The surface that the nanobody covered on its target, a RidA family protein, ran from a loop near the N-terminus, across neighbouring strands and loops, to one face of a helix. Every structure and every effect on binding described here was computed, not measured.

The target sequence: MMERYDVGPRMSEMTVHNKVAYLSGQIPEDTSQDITGQTRQVLAEIDKLLALVASDRQHVLRAEVFLADIADFDGMNKAWDEWVVEGATPARATFEAKLAHAEWKVEIVITAAVP

The starting nanobody: QVQLQESGGGLVQAGGSLRLSCAASGSSFRIHIMTWYRQAPGKQREWVATMDSYYFPDYASSVEGRFTLSRDNAKNTVYLQMNSLKPEDTAVYYCNLQAYGQEYWGQGTQVTVSS

Backbone model:
Amino acid sequence: MMERYDVGPRMSEMTVHNKVAYLSGQIPEDTSQDITGQTRQVLAEIDKLLALVASDRQHVLRAEVFLADIADFDGMNKAWDEWVVEGATPARATFEAKLAHAEWKVEIVITAAVP
Amino acid sequence: QVQLQESGGGLVQAGGSLRLSCAASGSSFRIHIMTWYRQAPGKQREWVATMDSYYFPDYASSVEGRFTLSRDNAKNTVYLQMNSLKPEDTAVYYCNLQAYGQEYWGQGTQVTVSS
């Protein structure tokens, strides 16, 4: 069966099918912070959503990181490296992209296993 | 427990304006979906407007161009600015919050538009 969390008219915050969780793109709430701070907010939100389905950062399969400016790669990684678990890092790709709001420096899309 | 508090209702002449507020208290939850509904006496509850987790608003055709959603993340509050009010906008307005798989309803605030 498919499960949906926080269902809006155009998007759901998370869907689950066949023990895989698909998160909507996660974005920073307080955009006054620099790239490292915005990334920490995004990763904290990911933790909260995964916990709803008894998943966690060790079960992340795929991570897609979108940066408004690729020059922020190192600052994003500062937050990322604090967050990931040694030996259980996800398959990650990083891109530069114009994001939906100019104030967002980062958006992260997560696919995770549900144990 | 998250509590929703609507405010800003009242009596106003046709063509006037009101600003409704929906404040979430009790925790530092990020609001994913915030929806305004309204219900006039003897009628079914009607969708008015929704703000999604990307902060994009959507409006019922009956209010589009007259009503505007906005939010203040620091106060965990969503606003409905109602301009060019008509007698048919008279209703109890309810806010609905979705966050982390939970749904919350406010008690409602009365809006009365006299001709």

Numbering runs sequentially along each chain, not by an antibody scheme. All mutations were in the binder, and each variant was built on and compared with the incumbent, the best design up to that point.

## Variant 1: Y54H/F56G

We begin in CDR2. Binder Y54 lay against target M11, G25, A100 and W104 and hydrogen-bonded to E107, while binder F56 rested on target A100 and H101. Y54H/F56G gave a predicted loss. The histidine kept target M11 and found hydrogen bonds to S24 and the G25 backbone, but left W104 and E107, and the glycine only grazed H101. Reduced hydrophobic cover may explain the result, though the two mutations were not separated.

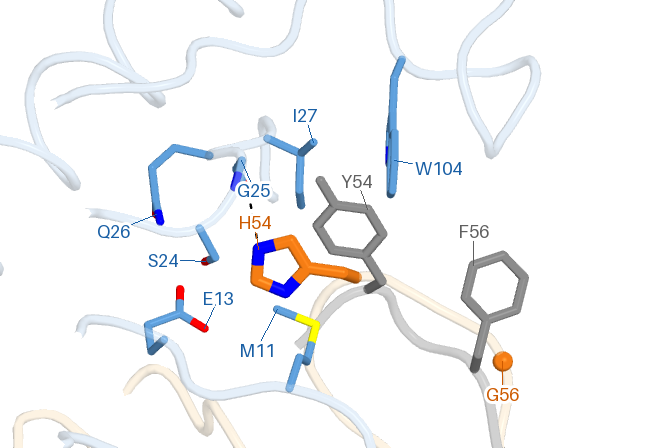
Y54H/F56G near target M11, S24, G25 and W104, with old side chains in gray, new ones in orange and target residues in blue. In every panel, a dashed line is a polar contact in that particular model; the description keeps to bonds found in a majority of the models.

## Variant 2: Y100R

In CDR3, binder Y100 lay along the target helix at K48, L49 and L52, hydrogen-bonding to E45 and, through its backbone, to D6. With Y100R, predicted affinity was lower. Arginine formed a salt bridge with target E45, but gave up both leucines and brought a positive charge close to K48. The ion pair apparently could not replace an aromatic ring on this partly hydrophobic surface.

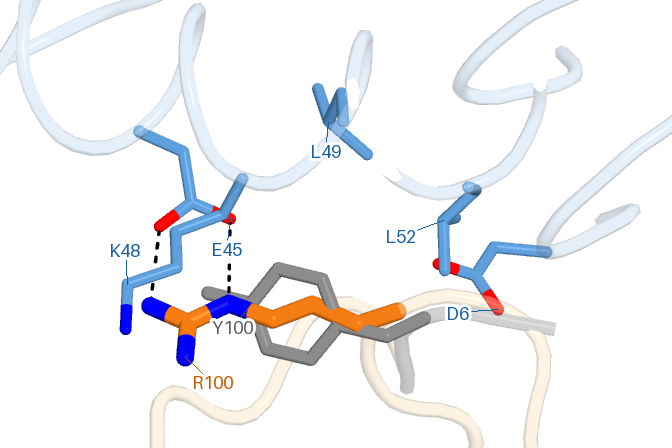
Y100R beside target E45, K48, L49 and L52.

## Variant 3: R30D/I33V/Y54F/Y100L

R30D/I33V/Y54F/Y100L altered both of those tyrosines and two CDR1 residues. R30 had touched target E29 and E45 and hydrogen-bonded to the I27 backbone, and I33 had sat on target D6 and G8. By the model, this variant was less likely to bind. The new aspartate faced both target glutamates, a plausible source of repulsion. Valine kept its neighbours, but binder F54 and L100 lost the hydrogen bonds to target E107 and E45, respectively, so the blame could not be assigned.

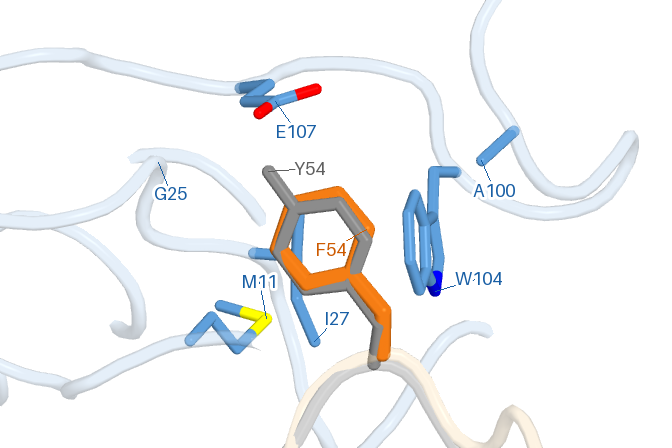
Y54F among target M11, I27, W104 and E107.

## Variant 4: S53T/Y54G

Binder S53 hydrogen-bonded to target E13, next to the Y54 ring on target M11 and W104. S53T/Y54G lowered predicted affinity. Threonine preserved the bond to E13 and added some contact, whereas glycine retained only a backbone hydrogen bond to target H101. The vacated hydrophobic patch was the likelier cause.

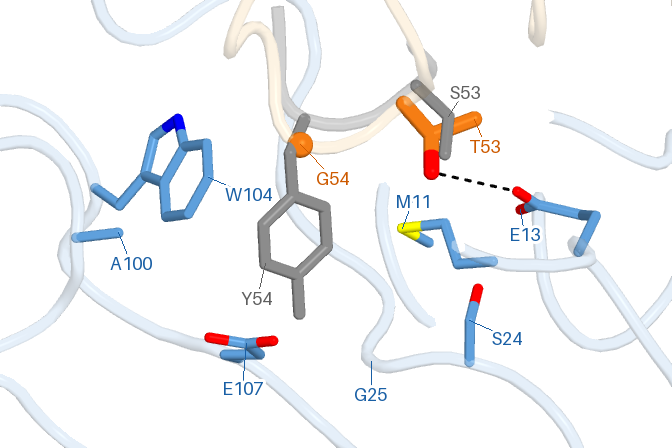
S53T/Y54G with target M11, E13, W104 and E107.

## Variant 5: D58E

D58E lengthened a binder side chain that formed a salt bridge with target R10. Predicted affinity was essentially unchanged, and the starting design remained the incumbent. Glutamate lost the bridge and leaned on target P9 instead. Either the ion pair was worth little, as is common for exposed ones, or the new contact made up for it.

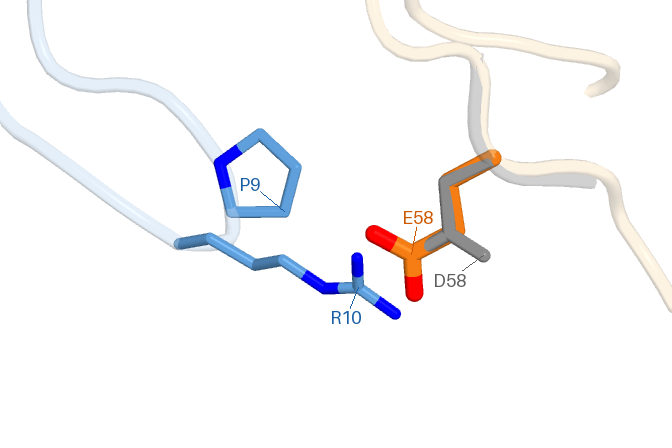
D58E next to target P9 and R10.

## Variant 6: S28R/R30Y/Y54L/Y100V

S28R/R30Y/Y54L/Y100V reached into all three CDRs. Binder S28 had only brushed target K48, while R30 met target I27, E29 and E45, Y54 covered M11 and W104, and Y100 lay on the helix. The predicted loss was large. The model could not place this binder reliably, so there were no new contacts to interpret. Changing several interface residues together may have removed too much support.

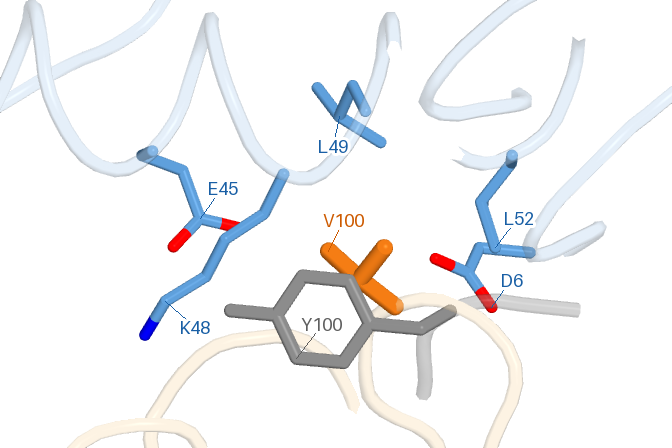
Y100V with target D6, E45, K48, L49 and L52.

## Variant 7: S53K/Y54F/Y55Q/Y100R

S53K/Y54F/Y55Q/Y100R revisited three familiar positions and added Y55, whose ring touched target I27 and W104. The combination was less likely to bind, by the model. Lysine made a salt bridge with target E13, and phenylalanine stayed on M11 and W104, but glutamine left I27 and W104 for H101. Arginine again abandoned the target's helix leucines. Since Y100R had been unfavorable alone, it probably contributed here.

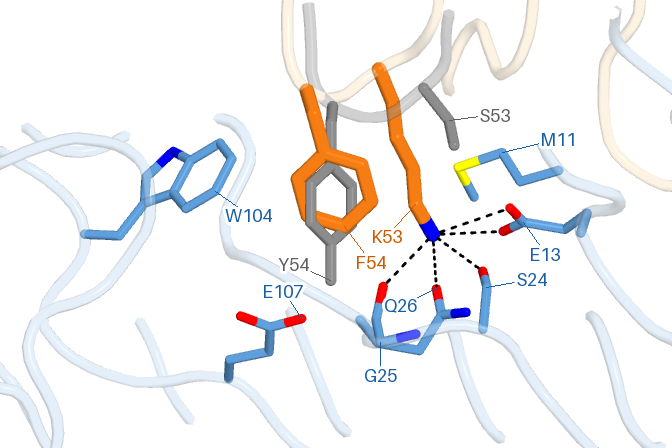
S53K/Y54F near target M11, E13, S24, G25 and W104.

## Variant 8: F29S/Y54L/P57A/A99S

In F29S/Y54L/P57A/A99S, only Y54, on the target's M11 and W104 patch, had substantial contacts to begin with. Binder F29 had no steady partner, P57 skimmed target R10, and A99 skimmed target D6. This brought a predicted gain, and the variant became the incumbent.

Leucine fitted against target M11, I27 and W104, suggesting that a hydrophobic side chain could serve without the hydrogen bond to E107. Binder S99 made a backbone hydrogen bond to target D6, and R30 gained a salt bridge with target E45. Binder S29 and A57 had no lasting target contact. No single mutation could be credited.

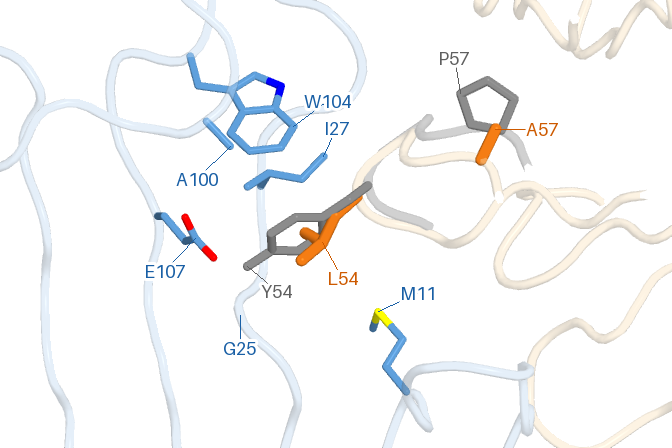
Y54L/P57A with target M11, I27, W104 and E107.

## Variant 9: I33N/S99R

In the new incumbent, binder I33 covered target D6, V7 and G8, and S99 bonded to D6 through its backbone. Predicted affinity fell sharply with I33N/S99R. Arginine reached target E45 for a salt bridge, but the backbone bond disappeared, asparagine hardly met the target, and binder H32 lost its hold on D6. The grip on the target's N-terminal loop seemed to have loosened.

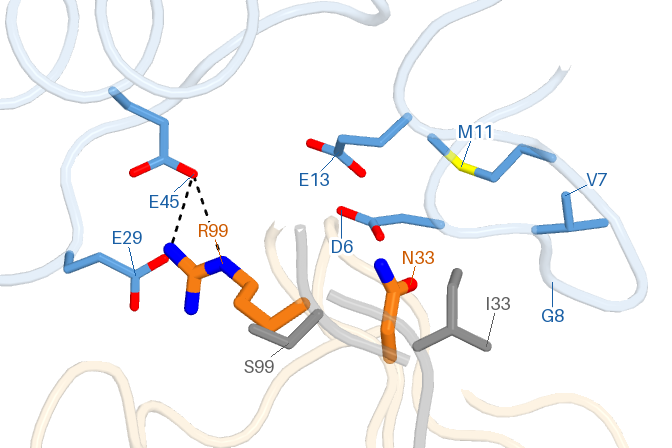
I33N/S99R near target D6, V7, G8 and E45.

## Variant 10: F56G/D58L

Binder F56 now touched target A100, while D58 lay by target P9 and paired with R10. F56G/D58L was more likely to bind, by the model, and took over as incumbent. Leucine rested against both P9 and R10, glycine made only a glancing contact with R10, and binder L54 lost its backbone bond to target H101. The proline ring and the arginine's aliphatic stem may suit a nonpolar partner, although the glycine could also have helped. F56G had been part of a predicted loss in variant 1, a reminder that a combined result does not judge each member.

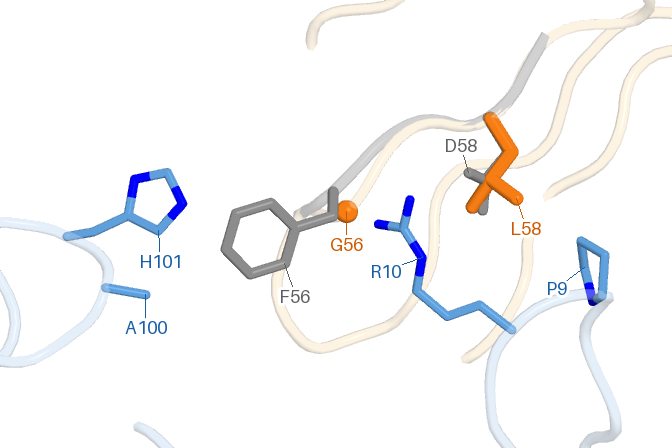
F56G/D58L with target P9, R10, A100 and H101.

## Variant 11: T50Y/L58F

T50Y/L58F put aromatic rings at two binder positions that both touched target P9, with L58 also touching R10. A large predicted loss followed. Tyrosine stayed on P9, but phenylalanine kept only R10, and binder I33 slipped off target G8. The two bulky side chains may have crowded this loop.

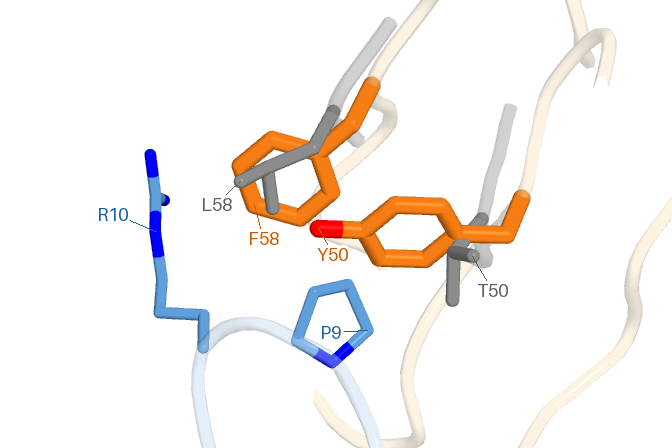
T50Y/L58F beside target P9 and R10.

## Variant 12: Y100G

Y100G removed the binder side chain that spanned target E45, K48, L49 and L52. By the model, the variant was far less likely to bind. No dependable arrangement of the complex emerged. With just one mutation involved, this pointed to the tyrosine as an anchor, though glycine may also have made CDR3 more flexible.

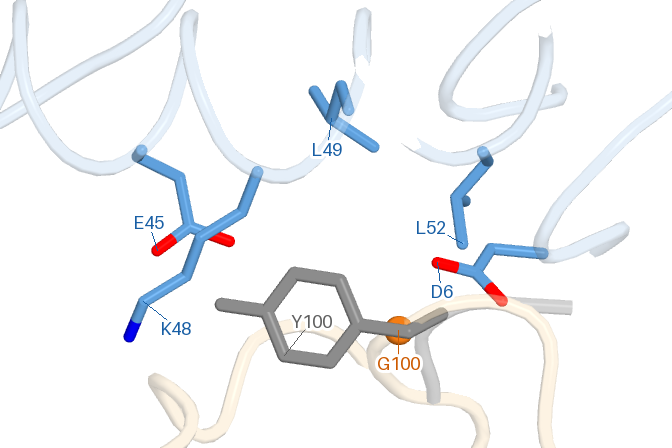
Y100G with target E45, K48, L49 and L52.

## Variant 13: L58F

L58F was next tried alone, replacing the leucine on target P9 and R10. There was no clear predicted gain or loss, and the incumbent stayed. Phenylalanine touched both residues, although binder Y55 lost contact with target I27. Position 58 therefore seemed tolerant, and the loss in variant 11 probably came from T50Y or from the pairing.

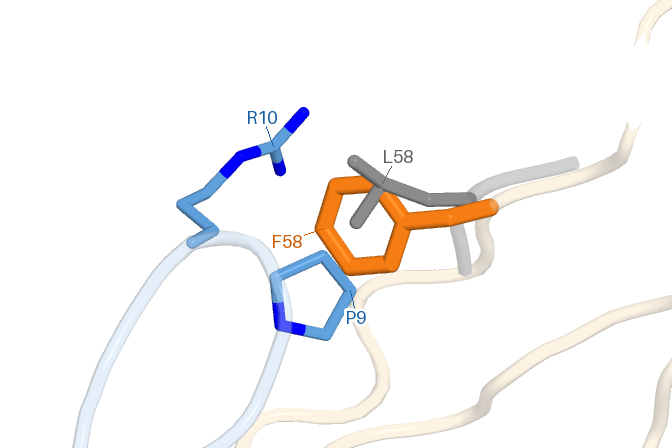
L58F against target P9 and R10.

## Variant 14: I33T

I33T placed a smaller, polar residue where the binder's isoleucine covered target D6, V7 and G8. Predicted affinity was much lower. Threonine hydrogen-bonded to the D6 backbone but lost the close fit along the loop, and binder Y55 came away from target I27. Together with variant 9, this suggested that nonpolar contact mattered more here than an added hydrogen bond.

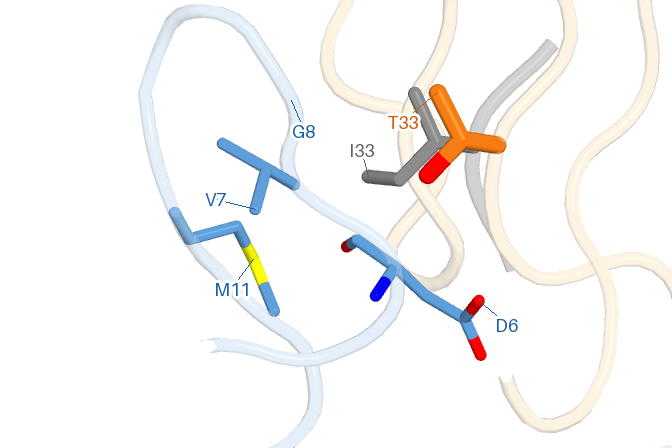
I33T beside target D6, V7, G8 and M11.

## Variant 15: S28G

Binder S28, in CDR1, had no consistent contact with the target in the incumbent. S28G produced a predicted gain and was carried forward. The glycine made no steady contact either, so the interface did not explain the result. Glycine permits backbone angles that other residues disfavor, which might have eased the loop's conformation.

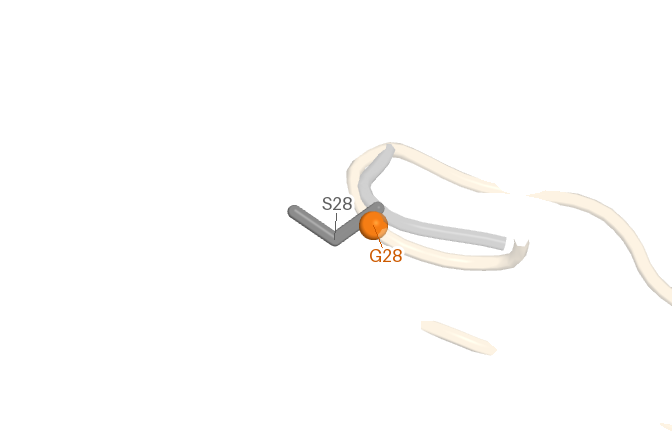
S28G, with no target residue close enough to be drawn.

## Variant 16: Y100R

Y100R returned on this new background, where the tyrosine still bonded to target E45 and lay on K48, L49 and L52. This time the predicted loss was large. As before, arginine paired with E45, sat near the like charge of K48 and left the leucines uncovered. Binder R30 gained a salt bridge to target E29, but that evidently did not make up for the missing ring.

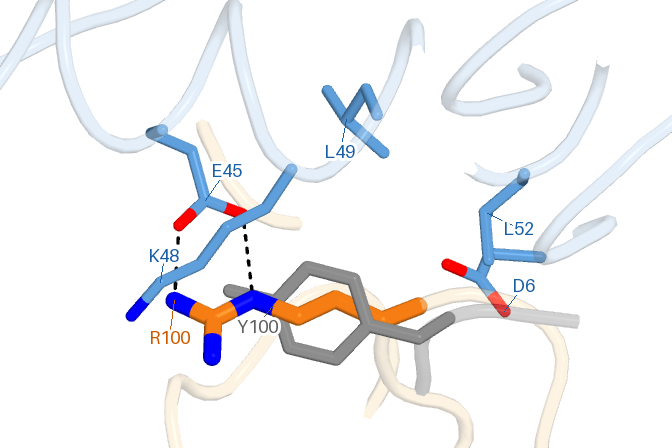
Y100R with target D6, E45, K48, L49 and L52.

## The design and its target

The best design overall was variant 15, carrying S28G/F29S/Y54L/F56G/P57A/D58L/A99S. Its predicted affinity was far higher than that of the starting nanobody, and its interface was modelled with confidence.

Its sequence: QVQLQESGGGLVQAGGSLRLSCAASGSGSRIHIMTWYRQAPGKQREWVATMDSLYGALYASSVEGRFTLSRDNAKNTVYLQMNSLKPEDTAVYYCNLQSYGQEYWGQGTQVTVSS

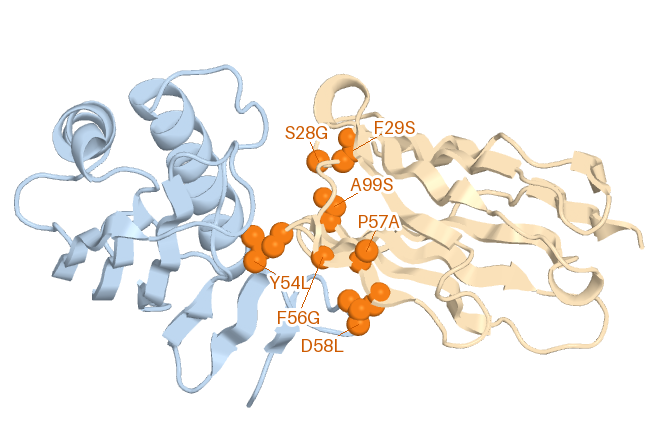
The whole final complex, with the target in pale blue, the binder in pale orange and side chains that differ from the start as orange spheres.

So what did this target want? The predictions most clearly favored tyrosine at binder position 100, covering target L49 and L52 while hydrogen-bonding to E45, and isoleucine at 33, lying along target D6 to G8. They also favored a hydrophobic residue at 54 for target M11, I27 and W104, backed by binder Y55, and leucine or phenylalanine at 58 for target P9 and R10, although neither leucine was introduced alone.

Around these, the favored designs kept binder R30 facing the target's acidic E29 and E45, H32 and the CDR3 backbone bonded to target D6, and a small hydroxyl side chain at 53 for target E13. Glycine at 28 was preferred, for reasons that remained unclear.

The predictions argued against polar residues at binder position 33 and against arginine or glycine at 100. Less directly, they disfavored an acid at 30, a bulky ring at 50, and glycine or histidine at 54. Above all, they warned against trading a well-fitted hydrophobic contact for a new salt bridge or hydrogen bond.